Substitutions in a nanobody against SH3 domain-binding glutamic acid-rich-like protein

Target sequence: MSGKIVLYFSSASGNQEIKKQQIKIQQVLDGKKIPYTILDISSDADLRTKMRELMDDEKALPPQIFNGDQYCGNFQRFEEAIEEETLEQFLKLE

Starting nanobody binder, numbered sequentially along the chain: QVQLQESGGGLVQPGGSLRLSCAASGTNIGSIYVGWYRQAPGKERELVASIFADGGTYYAESVEGRFTISRDNVKNTLYLQMNSLKPEDTAMYYCRDMQTQSWGQGTQVTVSS

Computed backbone of the complex, before any changes:
Amino acid sequence: MSGKIVLYFSSASGNQEIKKQQIKIQQVLDGKKIPYTILDISSDADLRTKMRELMDDEKALPPQIFNGDQYCGNFQRFEEAIEEETLEQFLKLE
Amino acid sequence: QVQLQESGGGLVQPGGSLRLSCAASGTNIGSIYVGWYRQAPGKERELVASIFADGGTYYAESVEGRFTISRDNVKNTLYLQMNSLKPEDTAMYYCRDMQTQSWGQGTQVTVSS
């Protein structure tokens, strides 16, 4: 398992758009059979801090996509990668 | 250690209704992100409905308006109320803990005249 896709998400976001984005990411990864883990920042403030530190963005909000500790991008970048058919490059899976 | 047990499937005529149940143990159904998937013969599992810890819901376009996801925190059980059933709803239905990615064993729903 070279590189592990990590989805930082929130299970308690009051923002419905964030929920839709998180579901869309999961649906795409599930459909392409790309293994991933979910780290829920609403249940663990240390996870929110780690996400923001790894991105160097103290205001970042989920969803955010990583390969291990390497930041891949947010939902907008993920959608662009789908449209451009560069998802594996975006996820740093080659 | 999450265990999920589906029930409530069966044979029903088009236009009929069923309610599926998913009894959970090893977790608190009211505090997790959990949902229903289905798998028709020869197809991949697809997300049908999910409910977030805060109670927000999602429905696939093909079932919106006909299916309702809910939960009972006292019974620690997730439900899927399925109304106006169609032959294309025929599938094995699974509940899934979306965070740990644990699956139940499935319950068969067959919609046929």
């Amino acid at each position: 398992m070279s590189g592990k896709i990590v989805l930082y998400f929130s299970s308690a976001s009051g923002n419905q758009e964030i929920k839709k984005q998180q579901i869309k990411i999961q649906q795409v990864l599930d459909g392409k059979k790309i293994p991933y883990t979910i780290l829920d920042i609403s249940s663990d403030a240390d996870l929110r801090t780690k996400m923001r530190e790894l991105m160097d963005d103290e205001k970042a909000l989920p969803p955010q996509i990583f390969n291990g500790d390497q930041y891949c991008g947010n939902f907008q970048r993920f959608e662009e990668a789908i449209e451009e058919e560069t998802l594996e490059q975006f996820l740093k899976l080659e | 250690q999450v265990q999920l047990q589906e029930s409530g499937g069966g044979l029903v005529q088009p236009g009929g209704s069923l309610r599926l149940s998913c009894a959970a143990s090893g977790t608190n159904i009211g505090s997790i992100y959990v949902g229903w998937y289905r798998q028709a013969p020869g197809k991949e599992r697809e997300l049908v409905a999910s409910i977030f810890a805060d109670g927000g819901t999602y429905y696939a376009e093909s079932v919106e308006g006909r299916f309702t996801i809910s939960r009972d925190n006292v019974k620690n059980t997730l439900y899927l109320q399925m109304n106006s059933l169609k032959p294309e709803d025929t599938a094995m239905y699974y509940c899934r803990d979306m965070q740990t990615q644990s699956w139940g064993q499935g319950t068969q729903v067959t919609v046929s005249s």

Every structure and outcome here is computed, and none comes from measurement.

1. Problem: The binder's D54, in CDR2, packs against target A12 and forms a salt bridge with target K19. Its M98, in CDR3, grazes target Q26 and I38. Do D54->T and M98->N improve predicted binding? Solution: No, predicted binding is worse, and the starting design stays. The mutant has no reliable pose. Losing the charge that pairs with K19 may matter, but the two substitutions cannot be separated.

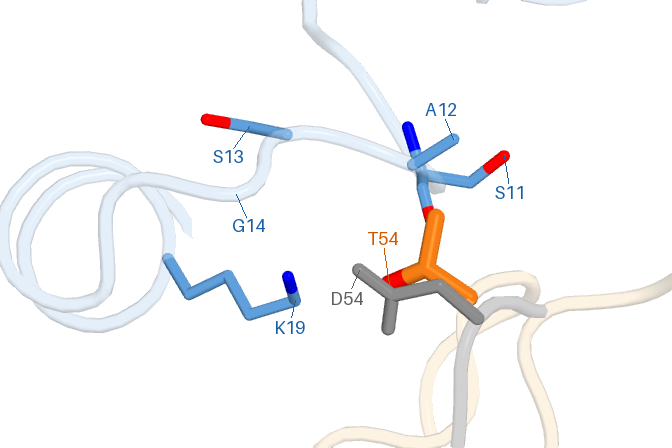
D54->T overlaid on the earlier pose near target A12 and K19, with old side chains gray, new ones orange and target residues blue. The close-ups each come from a single predicted structure, whose polar contacts are dashed; the discussion ignores those that don't recur across predictions.

2. Problem: The binder's Y33, in CDR1, packs against target F9 and Q26 and hydrogen-bonds to Q26, while its D54 pairs with target K19. Gain, loss or no change from Y33->R and D54->Q? Solution: A large predicted loss, so both are dropped. The binding position becomes uncertain. Placing a charge beside nonpolar F9 and removing a salt bridge could each contribute.

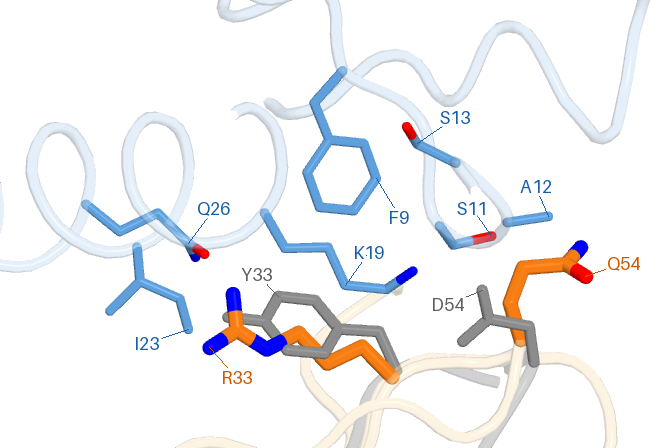
Y33->R and D54->Q overlaid on the earlier pose near target F9, K19 and Q26.

3. Problem: The binder's Y33 touches target F9 and hydrogen-bonds to target Q26. Predict the effect of Y33->F alone on complex formation. Solution: It is predicted to be strongly favoured, and this becomes the best design so far. F33 packs against target F9 and I23. The backbone of binder M98 gains a hydrogen bond to Q26, while binder Y58 loses one to target Q27. Removing the hydroxyl probably suits this nonpolar patch.

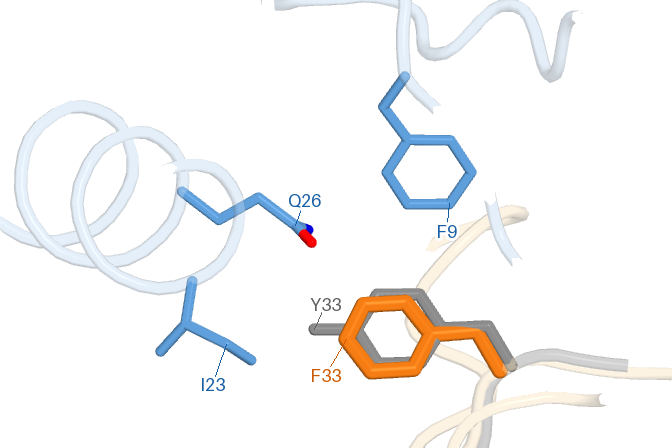
Y33->F beside target F9, I23 and Q26.

4. Problem: The binder's Y58, in CDR2, rests against I23 on a target helix. Does Y58->S strengthen predicted binding? Solution: No, it weakens it, and Y58 stays. S58 only brushes I23, and is probably too small to cover that hydrophobic side chain.

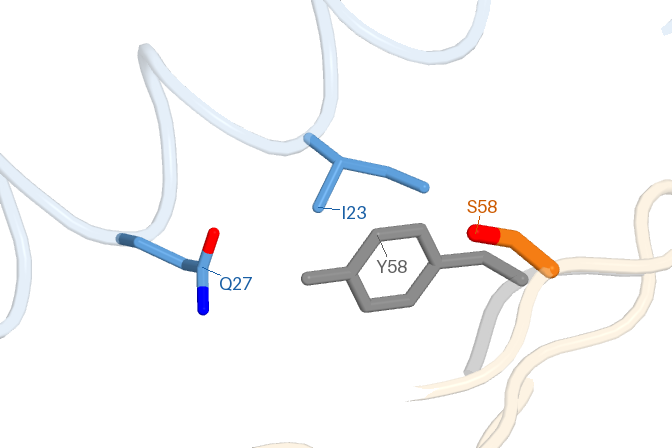
Y58->S beside target I23 and Q27.

5. Problem: The binder's D54 contacts target A12 and K19, and its T57, also in CDR2, makes a backbone hydrogen bond to target Q16. Gain, loss or no change from D54->Y and T57->I? Solution: A large predicted loss, and neither is kept. No dependable pose emerges. Tyrosine cannot form the salt bridge and may crowd the target loop around A12, though I57 could share the blame.

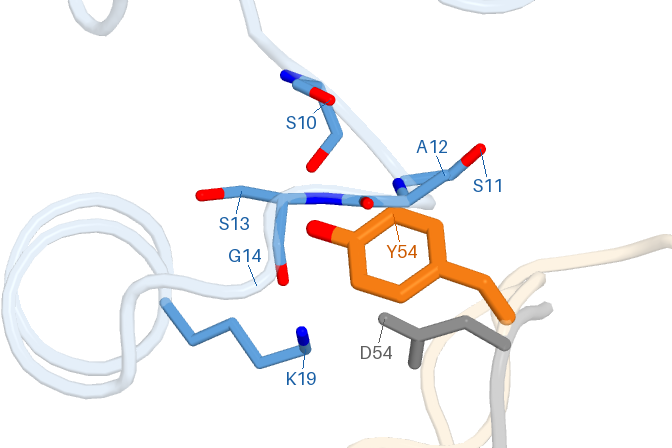
D54->Y overlaid on the earlier pose near target S11, A12 and K19.

6. Problem: The binder's F52, in CDR2, packs against target S11, K19 and I23, and its T57 backbone bonds to target Q16. Predict how F52->Y and T57->R affect complex formation. Solution: It is predicted to be favoured, and both join the best design so far. Y52 keeps the packing, reaches target F9, and hydrogen-bonds to target Q22 and the K19 backbone. R57 makes no lasting target contact. The hydroxyl's new partners offer a plausible reason, although neither substitution is tested alone.

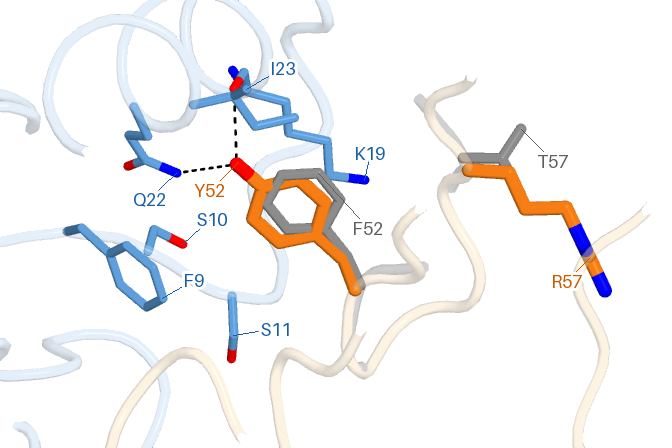
F52->Y and T57->R, with target F9, S11, K19, Q22 and I23.

7. Problem: The binder's Y52 packs against target F9, S11, K19 and I23 and hydrogen-bonds to K19 and Q22. Its neighbour A53 lightly touches target S11. Are Y52->A and A53->Y expected to improve binding? Solution: No, predicted binding is far worse, and both are discarded. The mutant cannot be placed confidently. Alanine gives up the ring and hydroxyl, and a tyrosine one position along probably cannot stand in for them.

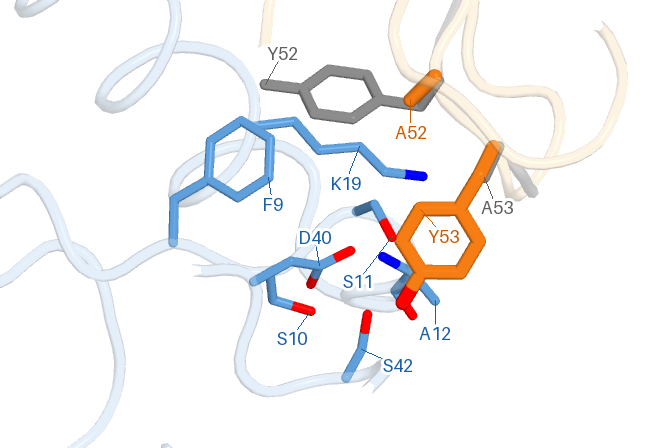
Y52->A and A53->Y overlaid on the earlier pose near target F9, S11 and K19.

8. Problem: The binder's Y52 lies between target S11, K19 and I23, and its R96, in CDR3, forms a salt bridge with target D30. Gain, loss or no change from Y52->R and R96->F? Solution: A large predicted loss, so neither carries forward. The pose is unresolved. R52 would put a positive charge near K19, and F96 cannot pair with D30; either might be responsible.

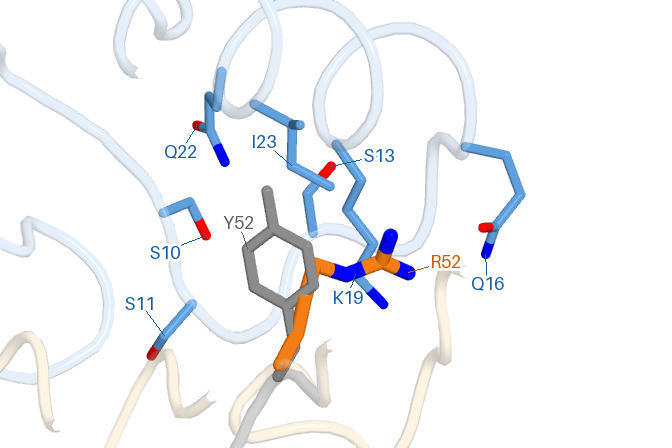
Y52->R overlaid on the earlier pose near target K19, Q22 and I23.

9. Problem: The binder's F33 packs against target F9 and I23, and its A53 skims target S11. Predict the effect of F33->L and A53->P on complex formation. Solution: It is predicted to be favoured, and the best design so far takes both. L33 packs against F9 alone, and P53 against S11. Binder Q99 gains a hydrogen bond to target D40, while binder D54 loses its packing against target A12. Leucine remains hydrophobic and proline may stiffen CDR2, but their separate contributions are unknown.

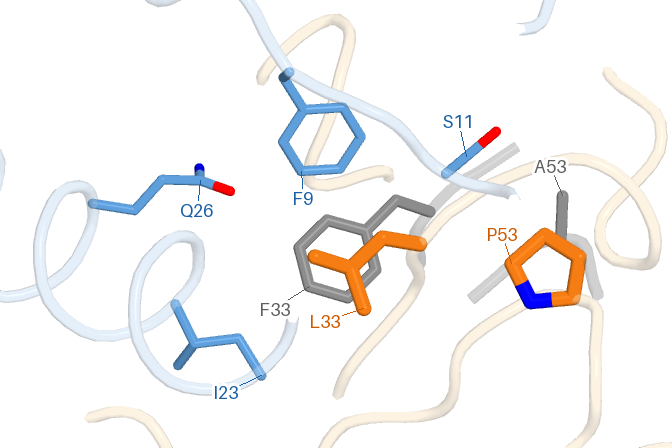
F33->L and A53->P beside target F9, S11 and I23.

10. Problem: The binder's L33 sits against F9 on a target strand. Does L33->T raise predicted affinity? Solution: No, it falls sharply, and L33 stays. No trustworthy pose is found. Threonine is shorter, more polar and branched next to the backbone, so it probably fits poorly against the aromatic ring.

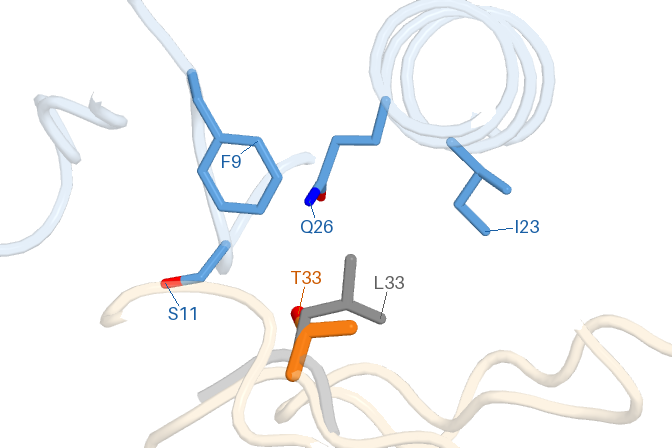
L33->T overlaid on the earlier pose near target F9 and I23.

11. Problem: The binder's Y52 packs against target S11, K19 and I23 and hydrogen-bonds to K19 and Q22, while its D54 pairs with K19. Gain, loss or no change from Y52->D and D54->E? Solution: A large predicted loss, and both are dropped. The placement is uncertain. E54 preserves the charge, so trading the ring at 52 for an acid near I23 seems the likelier cause, though glutamate's extra length may also matter.

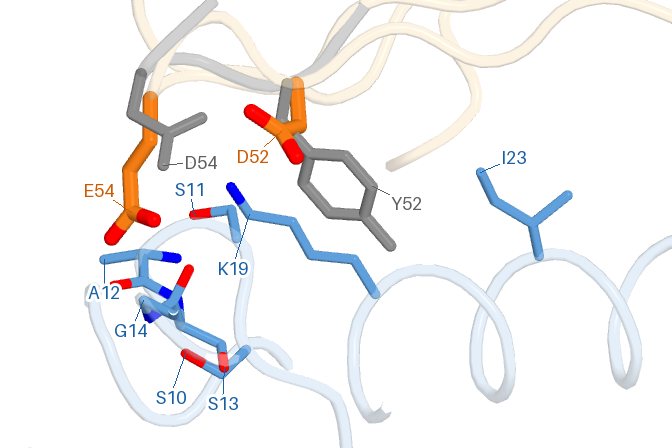
Y52->D and D54->E overlaid on the earlier pose near target S11, K19 and I23.

12. Problem: The binder's L33 packs against target F9. Predict how L33->I affects complex formation. Solution: It is predicted to be strongly disfavoured, and leucine remains. I33 packs against target F9 and S11, and binder framework residue Y37 gains a hydrogen bond to target D30, but binder P53 loses its packing against S11. These contacts hardly explain so large a drop. Isoleucine shares threonine's branching next to the backbone, which suggests that shape matters here.

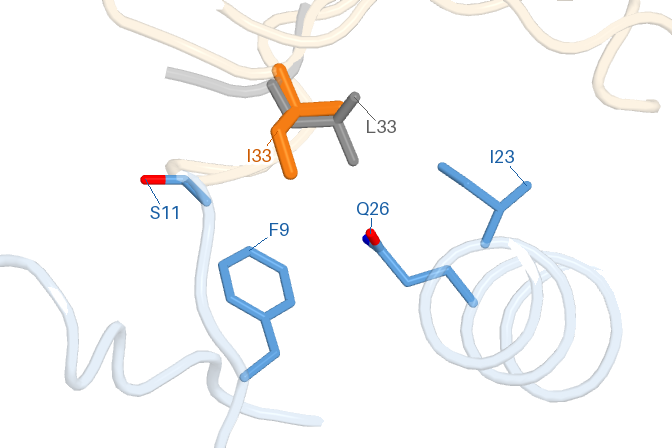
L33->I beside target F9, S11 and I23.

13. Problem: The binder's Y58 now packs against target K19, K20 and I23 and hydrogen-bonds to the side chain and backbone of target Q16. Its R96 pairs with target D30. Do Y58->D and R96->Q improve predicted binding? Solution: No, it is much worse, and neither is kept. The mutant lacks a convincing pose. A charge near the lysines apparently cannot offset losing both the ring and the D30 salt bridge.

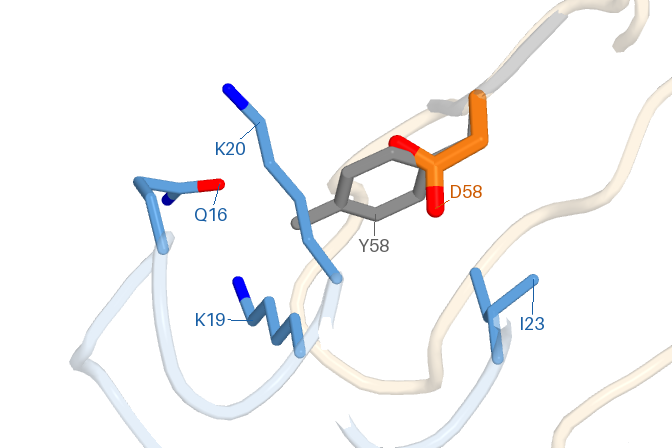
Y58->D overlaid on the earlier pose near target Q16, K19, K20 and I23.

14. Problem: The binder's S50, in CDR2, grazes target I23. Its Q101, in CDR3, packs against target Y36 and hydrogen-bonds to that residue's backbone. Gain, loss or no change from S50->M and Q101->Y? Solution: A large predicted loss, so both are discarded. No reliable pose results. Both new side chains are bulkier, and either may crowd the interface.

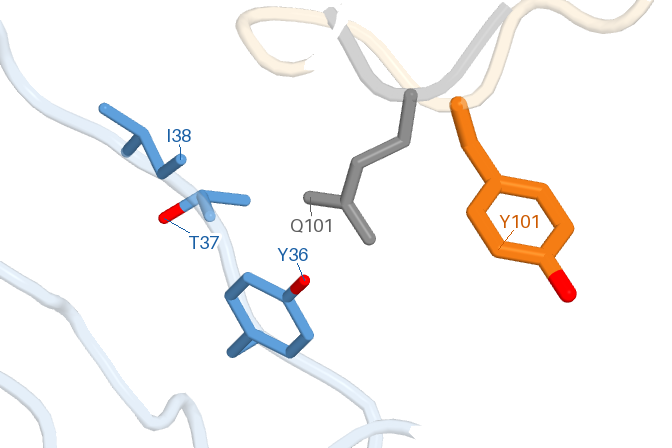
Q101->Y overlaid on the earlier pose near target Y36, T37 and I38.

15. Problem: The binder's Q101 both packs against and hydrogen-bonds to target Y36. Predict the effect of Q101->L on complex formation. Solution: It is predicted to be about unchanged, and Q101 stays. L101 keeps the packing without the hydrogen bond, suggesting that the bond is dispensable or that hydrophobic contact compensates.

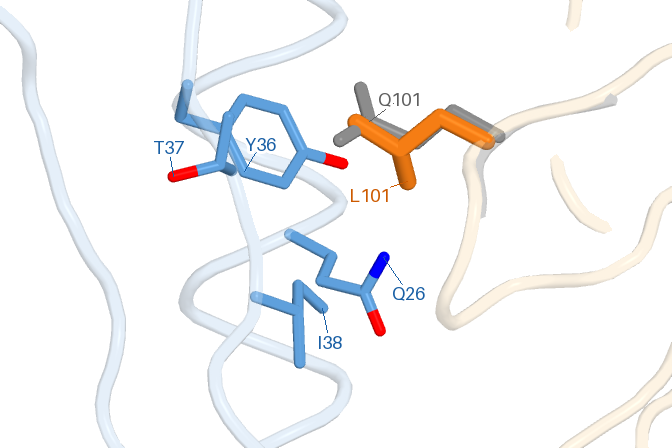
Q101->L beside target Q26, Y36 and I38.

16. Problem: The binder's P53 packs against target S11. Its Q99, in CDR3, packs against target F9 and hydrogen-bonds to target D40. Are P53->G and Q99->S expected to improve binding? Solution: No, predicted binding is far worse, and neither is kept. The pose is uncertain. Glycine may loosen CDR2, and serine may be too short to reach F9 and D40.

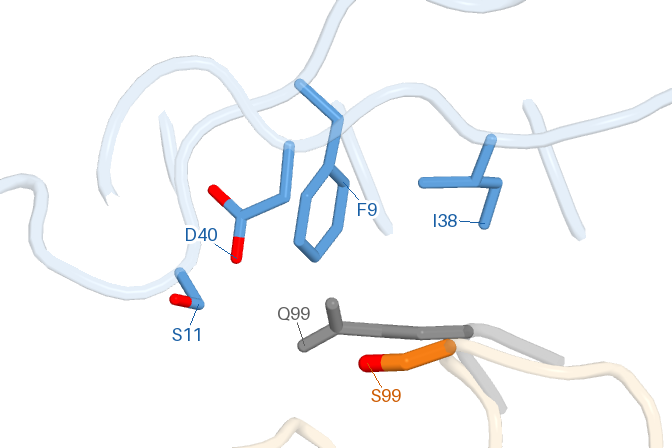
Q99->S overlaid on the earlier pose near target F9, I38 and D40.

The best design overall is mutant 9, which carries Y33->L, F52->Y, A53->P and T57->R relative to the start. It is predicted to bind far better, with a confidently modelled interface.

Final sequence: QVQLQESGGGLVQPGGSLRLSCAASGTNIGSILVGWYRQAPGKERELVASIYPDGGRYYAESVEGRFTISRDNVKNTLYLQMNSLKPEDTAMYYCRDMQTQSWGQGTQVTVSS

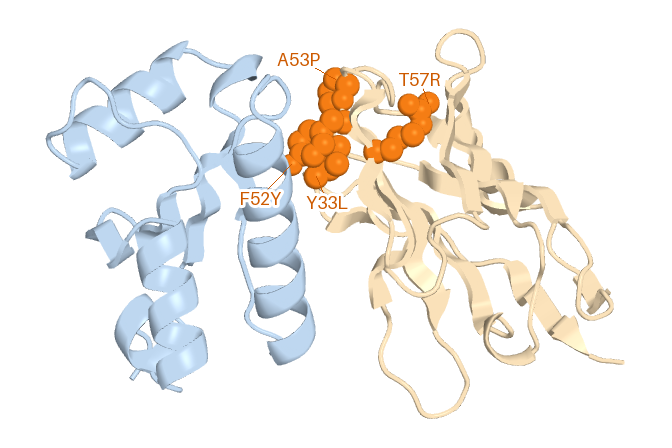
The final complex, with the target pale blue, the binder pale orange and the side chains that differ from the start as orange spheres.

Against this target, the predictions favour covering F9 and I23 while pairing with the polar groups around them. Binder position 33 suits a nonpolar side chain against target F9, such as leucine or phenylalanine. Tyrosines suit binder positions 52 and 58, where the rings pack against target K19 and I23 and hydrogen bonds reach target Q22 and Q16, respectively. Binder P53 fits against target S11, and binder Q99 spans target F9 and D40. Binder position 101 accepts glutamine or leucine.

The predictions also favour keeping binder D54 opposite target K19 and binder R96 opposite target D30, although both are only ever replaced alongside another substitution. Binder E44, untested, adds a salt bridge to target K33. They argue against threonine or isoleucine at binder position 33, serine at 58 and, on evidence from paired substitutions alone, small or charged residues at 52.